Side-chain swaps in a minibinder against a bacterial helix-turn-helix regulator

A tyrosine, with its broad ring and polar tip, stands out among the leucines, valines and arginines of a mostly helical site on the target, a bacterial helix-turn-helix transcriptional regulator. All structures and binding effects described here are computed predictions, not experimental measurements.

Target sequence: MEMRAASDSVERLAALAHGARLALFRLLVQAGPEGLPAGEIGRQLGRPPNSVSFHLARLRHAGLITSERKGRSIVYAASYETIRGLVDYLTENCCGRSAEGCPPACRPEDSNDNRRS

Starting binder: SKRKKKVKKLRKKFKKKMKKLKKAARNSKRVVIIIDILMVLMDVLFDLAEKGKENLKKVEYPAERLLSIAKHKVKKALQ

Predicted structure:
């Protein structure tokens, strides 16, 4: 379970480590849960449909976006659940999900802020 | 609304600090990409909080934690 979650998070980060793809993802984040169809994404980014489709496929394969049919269009939206999981991974994963104590070398200087003891 | 204003203030402060860190580490392409990714991920949480769909406290902690991570990465890149 933990190895699979770490592997998924690495794949998601790798999918975002591309300037044009990150810009597309950011656009979907800004659009909110309503999302955007591919044509509108292309218009707002100034990019041809083939380029948009390629990046949407990569983001969807990584689970970073979802798609839903709304009428005659397919609408894409950022997956807030996946993004929260990725943020949780980045903010907690130094120690994993183990019940054992976190090594001192793994704690950043601010890690003991508002968390419950 | 006061809650929405608090979220916008936090978001602005976070973005400003991250941009400073990005400038400091501009010679490390890896650190710059990491900071950009962290900023986009937090945009999701900030958007939810501004729309009242996420608790402000559930955004404050990740913002502080990711900023600390970015500071650490920049510090290492400058060594």
């Amino acid at each position: 379970m933990e190895m699979r979650a770490a592997s998924d998070s690495v794949e998601r980060l790798a999918a975002l480590a591309h300037g044009a793809r990150l810009a597309l993802f950011r656009l979907l984040v800004q659009a909110g849960p309503e999302g955007l169809p591919a044509g509108e994404i292309g218009r707002q980014l100034g990019r041809p449909p083939n380029s948009v489709s390629f990046h949407l496929a990569r983001l969807r394969h990584a689970g970073l976006i979802t798609s839903e049919r709304k009428g005659r269009s397919i609408v894409y939206a950022a997956s807030y659940e996946t993004i929260r999981g990725l943020v949780d991974y980045l903010t907690e994963n130094c120690c994993g999900r183990s019940a054992e104590g976190c090594p001192p070398a793994c704690r950043p200087e601010d890690s003991n802020d508002n968390r419950r003891s | 609304s006061k809650r929405k204003k608090k979220v916008k203030k936090l978001r602005k402060k976070f973005k400003k600090k991250m941009k400073k860190l990005k400038k400091a580490a501009r010679n490390s392409k890896r650190v710059v990409i990491i900071i950009d990714i962290l900023m986009v991920l937090m945009d999701v949480l900030f958007d939810l909080a501004e729309k009242g769909k996420e608790n402000l406290k559930k955004v404050e902690y990740p913002a502080e934690r990711l900023l600390s991570i970015a500071k650490h990465k920049v510090k290492k890149a400058l060594q």

The binder's second helix lays Ile33, Ile37, Val40, Leu41, Val44, Leu45 and Leu48 across the site, from the target's Ala17 to that tyrosine, Tyr80. Its third helix meets target Val87 and Thr91, while its Asp43 and Glu54 form salt bridges with target Arg26 and Arg84, respectively. Each mutant is made from, and compared with, the best design so far, called the template.

1. Lys15Ile, Ile33Pro and Leu38Asp together give a mutant that is expected to be a far weaker binder. Position 15, in the first helix, has no stable contact before or after. In the second helix, Ile33 rests on target Ala17 and Leu38 grazes target Leu90; both contacts vanish as the binder moves. Proline may distort the helix and aspartate may suit nonpolar surroundings poorly, but their effects cannot be separated. The template is unchanged.

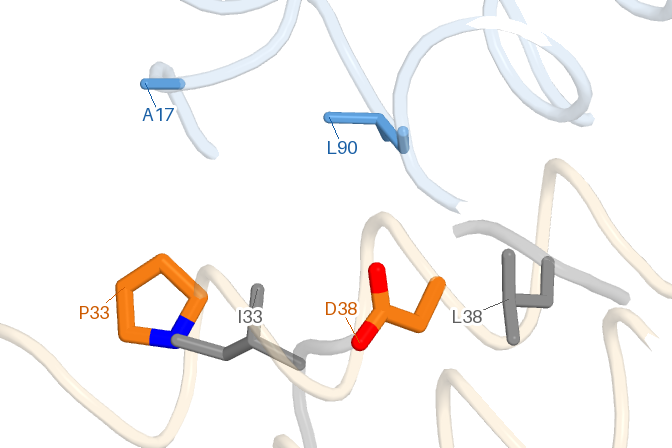
Ile33Pro and Leu38Asp near target Ala17 and Leu90, with old side chains in gray, new ones in orange and target residues in blue. The close-ups each come from a single predicted structure, whose polar contacts are dashed; the text goes by what most predictions agree on, which may be fewer bonds.

2. With Asp43Pro, the design is expected to be about as strong a binder as the template. The salt bridge from the second helix to target Arg26 disappears, proline finds no lasting partner, and the binder repositions. That charge pair therefore seems dispensable, although the contacts do not explain why a mid-helix proline is tolerated. Asp43 stays.

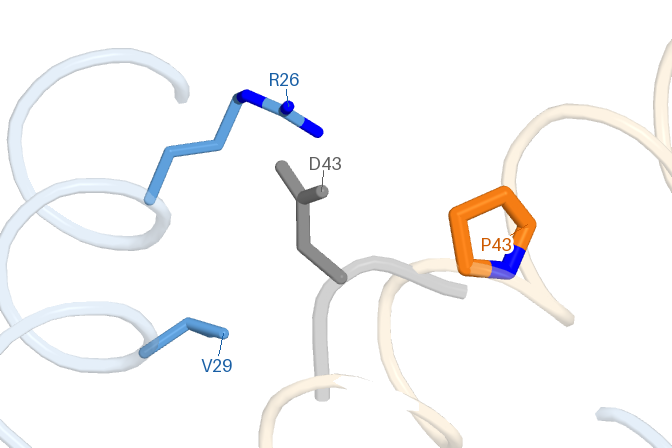
Asp43Pro beside target Arg26 and Val29.

3. Leu41Lys is expected to make a much weaker binder. Leu41 sits midway along the second helix against target Ile83, Leu86 and Val87, whereas the mutant cannot be placed reliably on the target. The likely reason is that this patch suits a compact aliphatic side chain and offers a buried charge nothing to replace the water it loses. The swap is discarded.

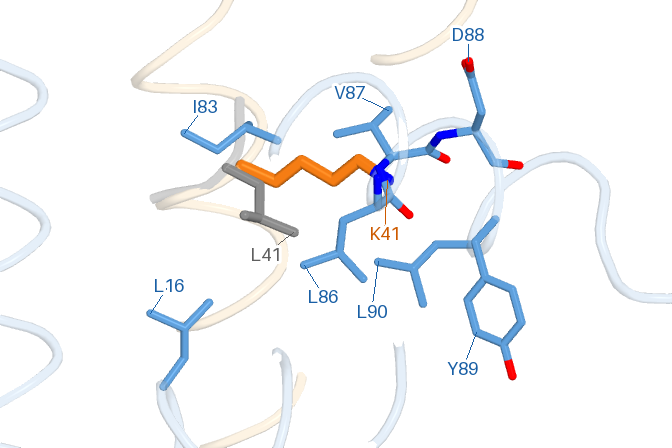
Leu41Lys, overlaid on the template's pose, among target residues including Leu16, Ile83, Leu86 and Val87.

4. The mutant carrying Val44Glu, Lys51Thr and Arg65Leu is expected to be a far weaker binder. In the template, Val44 nestles among target Val29, Tyr80 and Ile83, Lys51 brushes target Pro33, and Arg65 leans on target Thr91. No dependable binding arrangement emerges after the swaps. A carboxylate in the hydrophobic recess around position 44 is a plausible cause, though the other changes may contribute. None is kept.

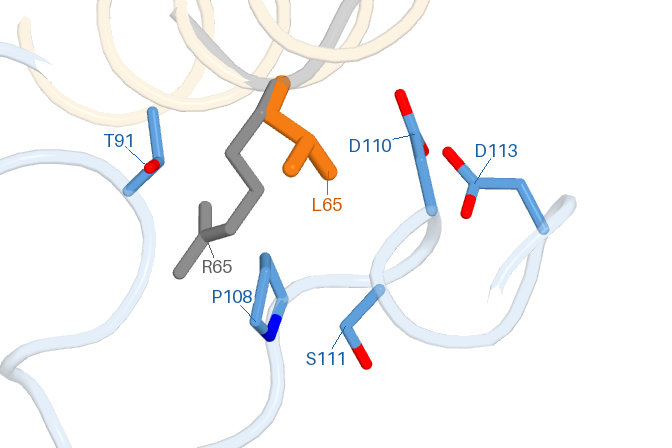
Arg65Leu, overlaid on the template's pose, with target Thr91, Pro108, Asp110, Ser111 and Asp113.

5. A much weaker binder is expected from Val40Tyr. The valine, in the second helix, fits against target Leu22, Phe25 and Arg26, and with tyrosine the binder's placement becomes uncertain. A space that suits a short, branched side chain probably cannot take a phenol ring, so the template retains Val40.

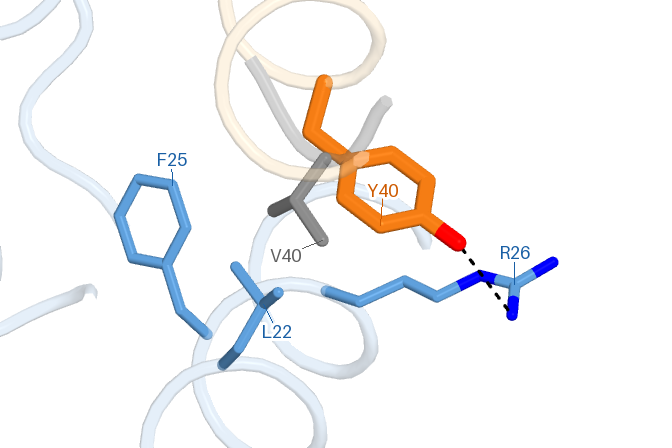
Val40Tyr with target Leu22, Phe25 and Arg26.

6. The Ile33Met mutant is expected to be a stronger binder. Isoleucine reaches only target Ala17, while methionine lies against both Ala17 and His18, with an accompanying change in how the binder sits. Its longer, unbranched chain may follow this target loop more closely while remaining nonpolar. This mutant becomes the template.

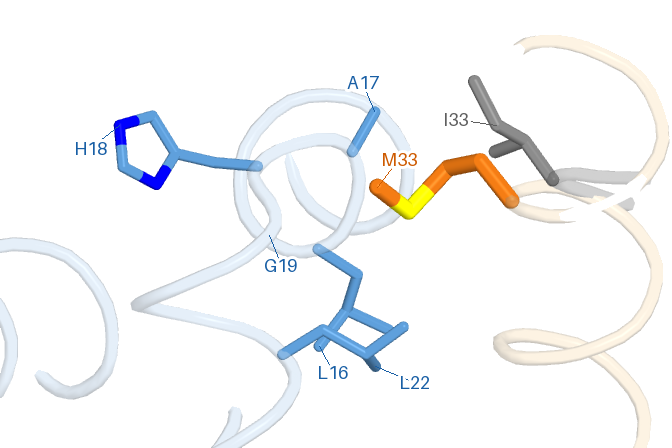
Ile33Met beside target Leu16, Ala17, His18, Gly19 and Leu22.

7. Glu54Ile yields what is expected to be a far weaker binder. Glu54, in the loop between the second and third helices, forms a salt bridge with target Arg84. Isoleucine only skims that arginine, and the binder settles differently. In this template, losing the charge pair apparently goes uncompensated, and the swap is not adopted.

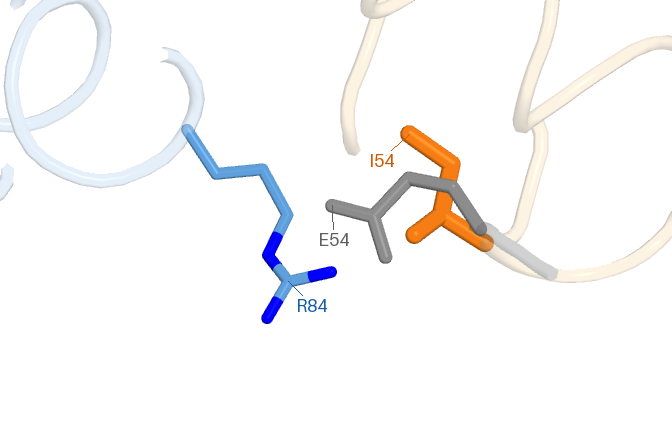
Glu54Ile next to target Arg84.

8. After Leu66Met, the design is expected to be a weaker binder. From the third helix, Leu66 covers target Leu90 and Thr91. Methionine meets target Val87 instead, and binder Leu41 loses its contact with target Ile83. Leucine's branched shape seems to matter here beyond simple hydrophobicity, and it stays in the template.

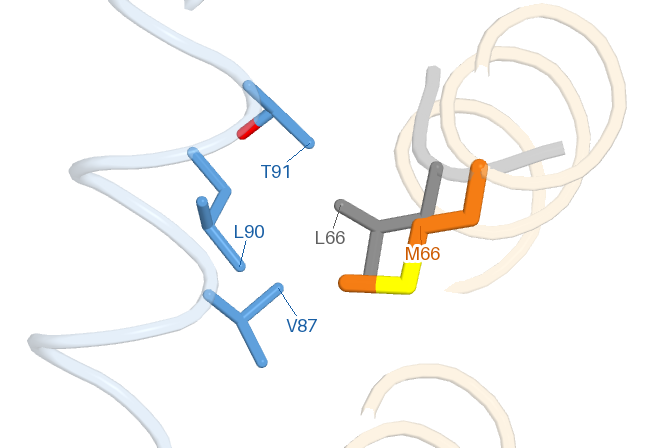
Leu66Met with target Val87, Leu90 and Thr91.

9. Ile69Val is expected to produce a weaker binder. Both side chains make only glancing contact with target Leu90, and the mutant even gains a backbone hydrogen bond from binder Lys58 to target Arg84. The contacts thus do not explain the loss, although the smaller residue might support the third helix less well. Ile69 is retained.

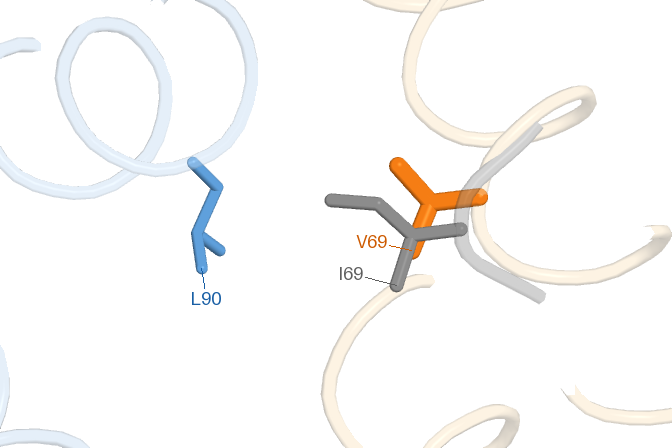
Ile69Val near target Leu90.

10. Pairing Asp47Asn with Lys51Arg is expected to give a stronger binder. Late in the second helix, Asp47 only grazes target Val29, and Lys51 lightly touches target Pro33 and Tyr80. In the repositioned mutant, Asn47 hydrogen-bonds to the backbone of Val29 and Arg51 rests against Pro33. An amide can donate a hydrogen bond where a carboxylate cannot, and arginine offers a flat surface to a proline ring, so either swap could help. Both enter the template.

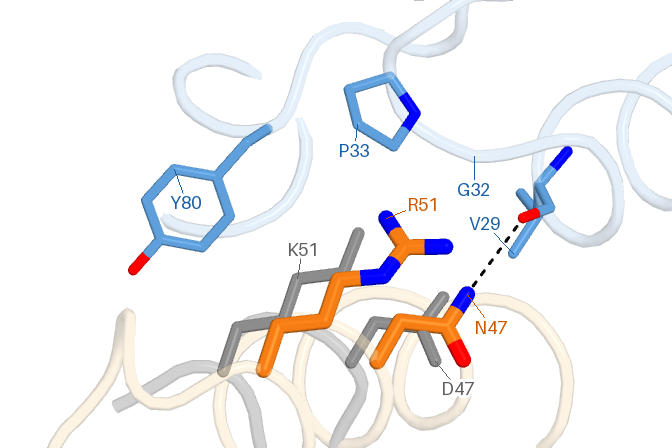
Asp47Asn and Lys51Arg with target Val29, Gly32, Pro33 and Tyr80.

11. The Ser68Leu mutant is expected to be neither a stronger nor a weaker binder. Ser68, in the third helix, lies against target Ala105, whereas leucine holds no consistent contact. This peripheral interaction appears to contribute little, and the template stays as it is.

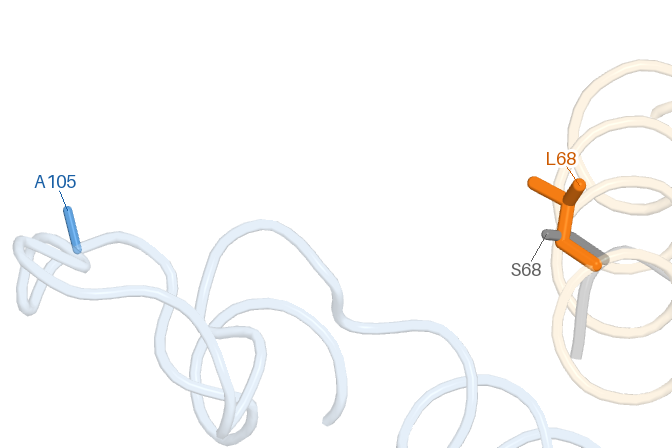
Ser68Leu near target Ala105.

12. Val44Phe, Asn47Gln and Leu48Lys are together expected to leave an equally strong binder. Phe44 keeps valine's contacts with target Val29, Tyr80 and Ile83 and extends to Ala78 and Ser79. Gln47 preserves the hydrogen bond to the Val29 backbone. Lys48 lies on Tyr80 as leucine does, now joined by binder Glu54. This region evidently has room for a ring, but the added contact brings no net gain in this combination. The swaps are not carried forward.

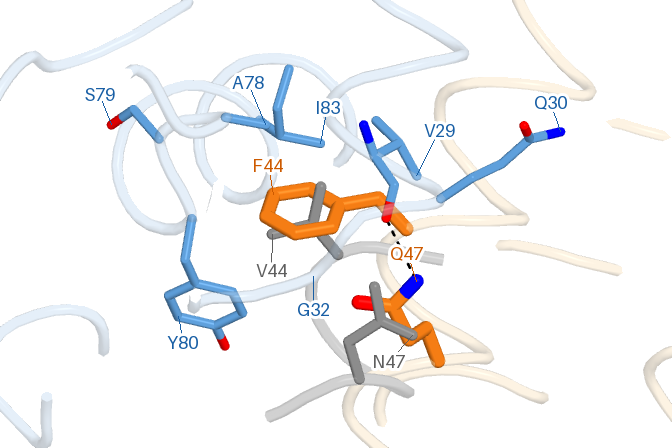
Val44Phe and Asn47Gln among target residues including Val29, Ala78, Ser79, Tyr80 and Ile83.

13. With Leu41Tyr and Glu64Lys, a far weaker binder is expected. Tyr41 still meets target Ile83 and Val87 but trades Leu86 for Tyr80 and Arg84. The binder moves: its Ile37 leaves target Ala17 and Leu22 for Leu86 and Leu90, and its Asp36 replaces Val40 against Leu22. In the third helix, Lys64 loses glutamate's faint contact with target Glu109. The bulky tyrosine may push the second helix out of register, though it is not tested alone. Both swaps are dropped.

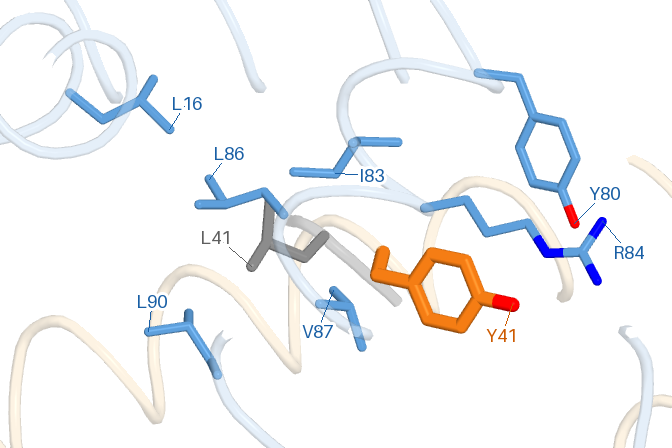
Leu41Tyr among target residues including Tyr80, Ile83, Arg84, Leu86 and Val87.

14. Arg65Lys is expected to give a binder of similar strength. Lysine keeps the positive charge and the contacts with target Thr91 and Cys106, giving up only Pro108. Either long, basic side chain seems adequate at this third-helix position, and Arg65 remains.

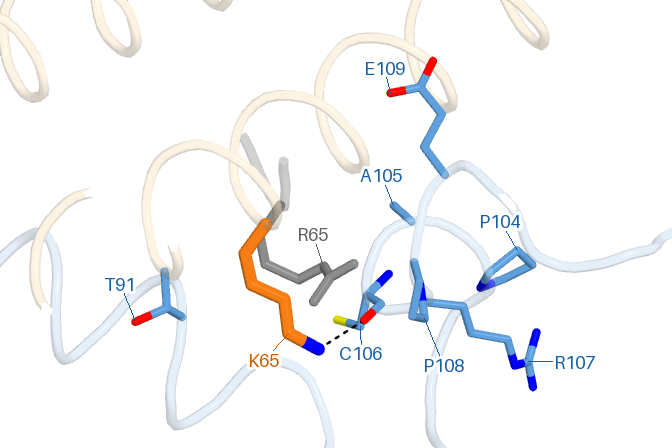
Arg65Lys with target Thr91 and the stretch from Pro104 to Glu109.

15. The mutant combining Leu48Ala, Glu54Ile and Lys58Glu is expected to be a stronger binder. The binder adjusts its position, and the small Ala48 still sits against target Tyr80. Ile54 gives up the salt bridge to target Arg84 and brushes Tyr80, while Glu58, in the third helix, lacks the backbone hydrogen bond that Lys58 makes to Arg84. These contacts do not readily explain the gain. Glu54Ile alone is strongly unfavorable in mutant 7, so its effect seems to depend on its neighbors, which now also include Asn47 and Arg51. All three swaps are kept, with none individually credited.

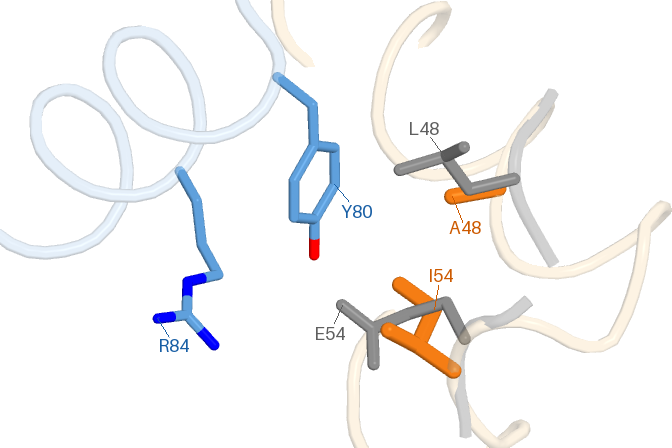
Leu48Ala and Glu54Ile beside target Tyr80 and Arg84.

16. Asp36Glu, Val44Phe and Arg65Lys make a mutant that is expected to be a comparable binder to the template. Glu36 keeps aspartate's light touch on target Leu22 but not on Arg26. Phe44 adds contact with target Ala78, and Lys65, still on target Thr91, reaches Ala105 and hydrogen-bonds to its backbone. As the binder moves, Ile54 closes onto target Tyr80, but Met33, Leu41 and Ala48 lose target His18, Ile83 and Tyr80, respectively. Gains and losses plausibly cancel, and the template is unchanged.

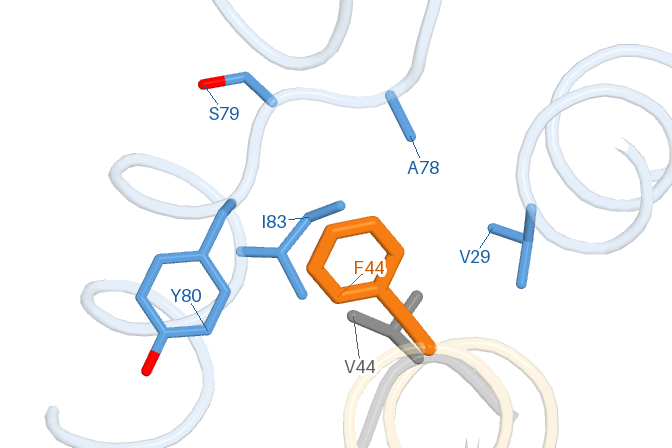
Val44Phe with target Val29, Ala78, Ser79, Tyr80 and Ile83.

The best design overall is mutant 15, which carries Ile33Met, Asp47Asn, Leu48Ala, Lys51Arg, Glu54Ile and Lys58Glu. It is expected to be a far stronger binder than the starting design, and its interface is modelled with confidence.

Final binder: SKRKKKVKKLRKKFKKKMKKLKKAARNSKRVVMIIDILMVLMDVLFNAAERGKINLKEVEYPAERLLSIAKHKVKKALQ

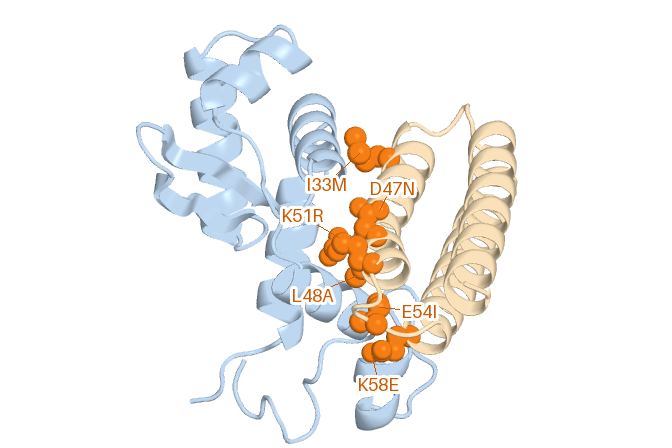
The final complex, with the target in pale blue, the binder in pale orange and side chains that differ from the start as orange spheres.

Against this target, the predictions favor a helix with a hydrophobic face formed by binder Ile37, Val40, Leu41, Val44 and Leu45. Position 40 is best kept small against target Leu22 and Phe25, and position 41 suits leucine against target Ile83, Leu86 and Val87. Position 44, beside target Tyr80, accepts valine or phenylalanine in the combinations tried. At one end of this face, binder Met33 is favored against target Ala17 and His18. At the other, an amide at position 47 that bonds to the target's Val29 backbone is favored together with Arg51 on target Pro33.

On the binder's third helix, the predictions prefer Leu66 and Ile69 near target Leu90 and accept arginine or lysine at position 65. Isoleucine at position 54 fares well only in the design that also carries Ala48 and Glu58. The changes they disfavor are charge at position 41, tyrosine at position 40 and Glu54Ile on its own, along with combinations that put an acid at 38 or 44, proline at 33 or tyrosine at 41.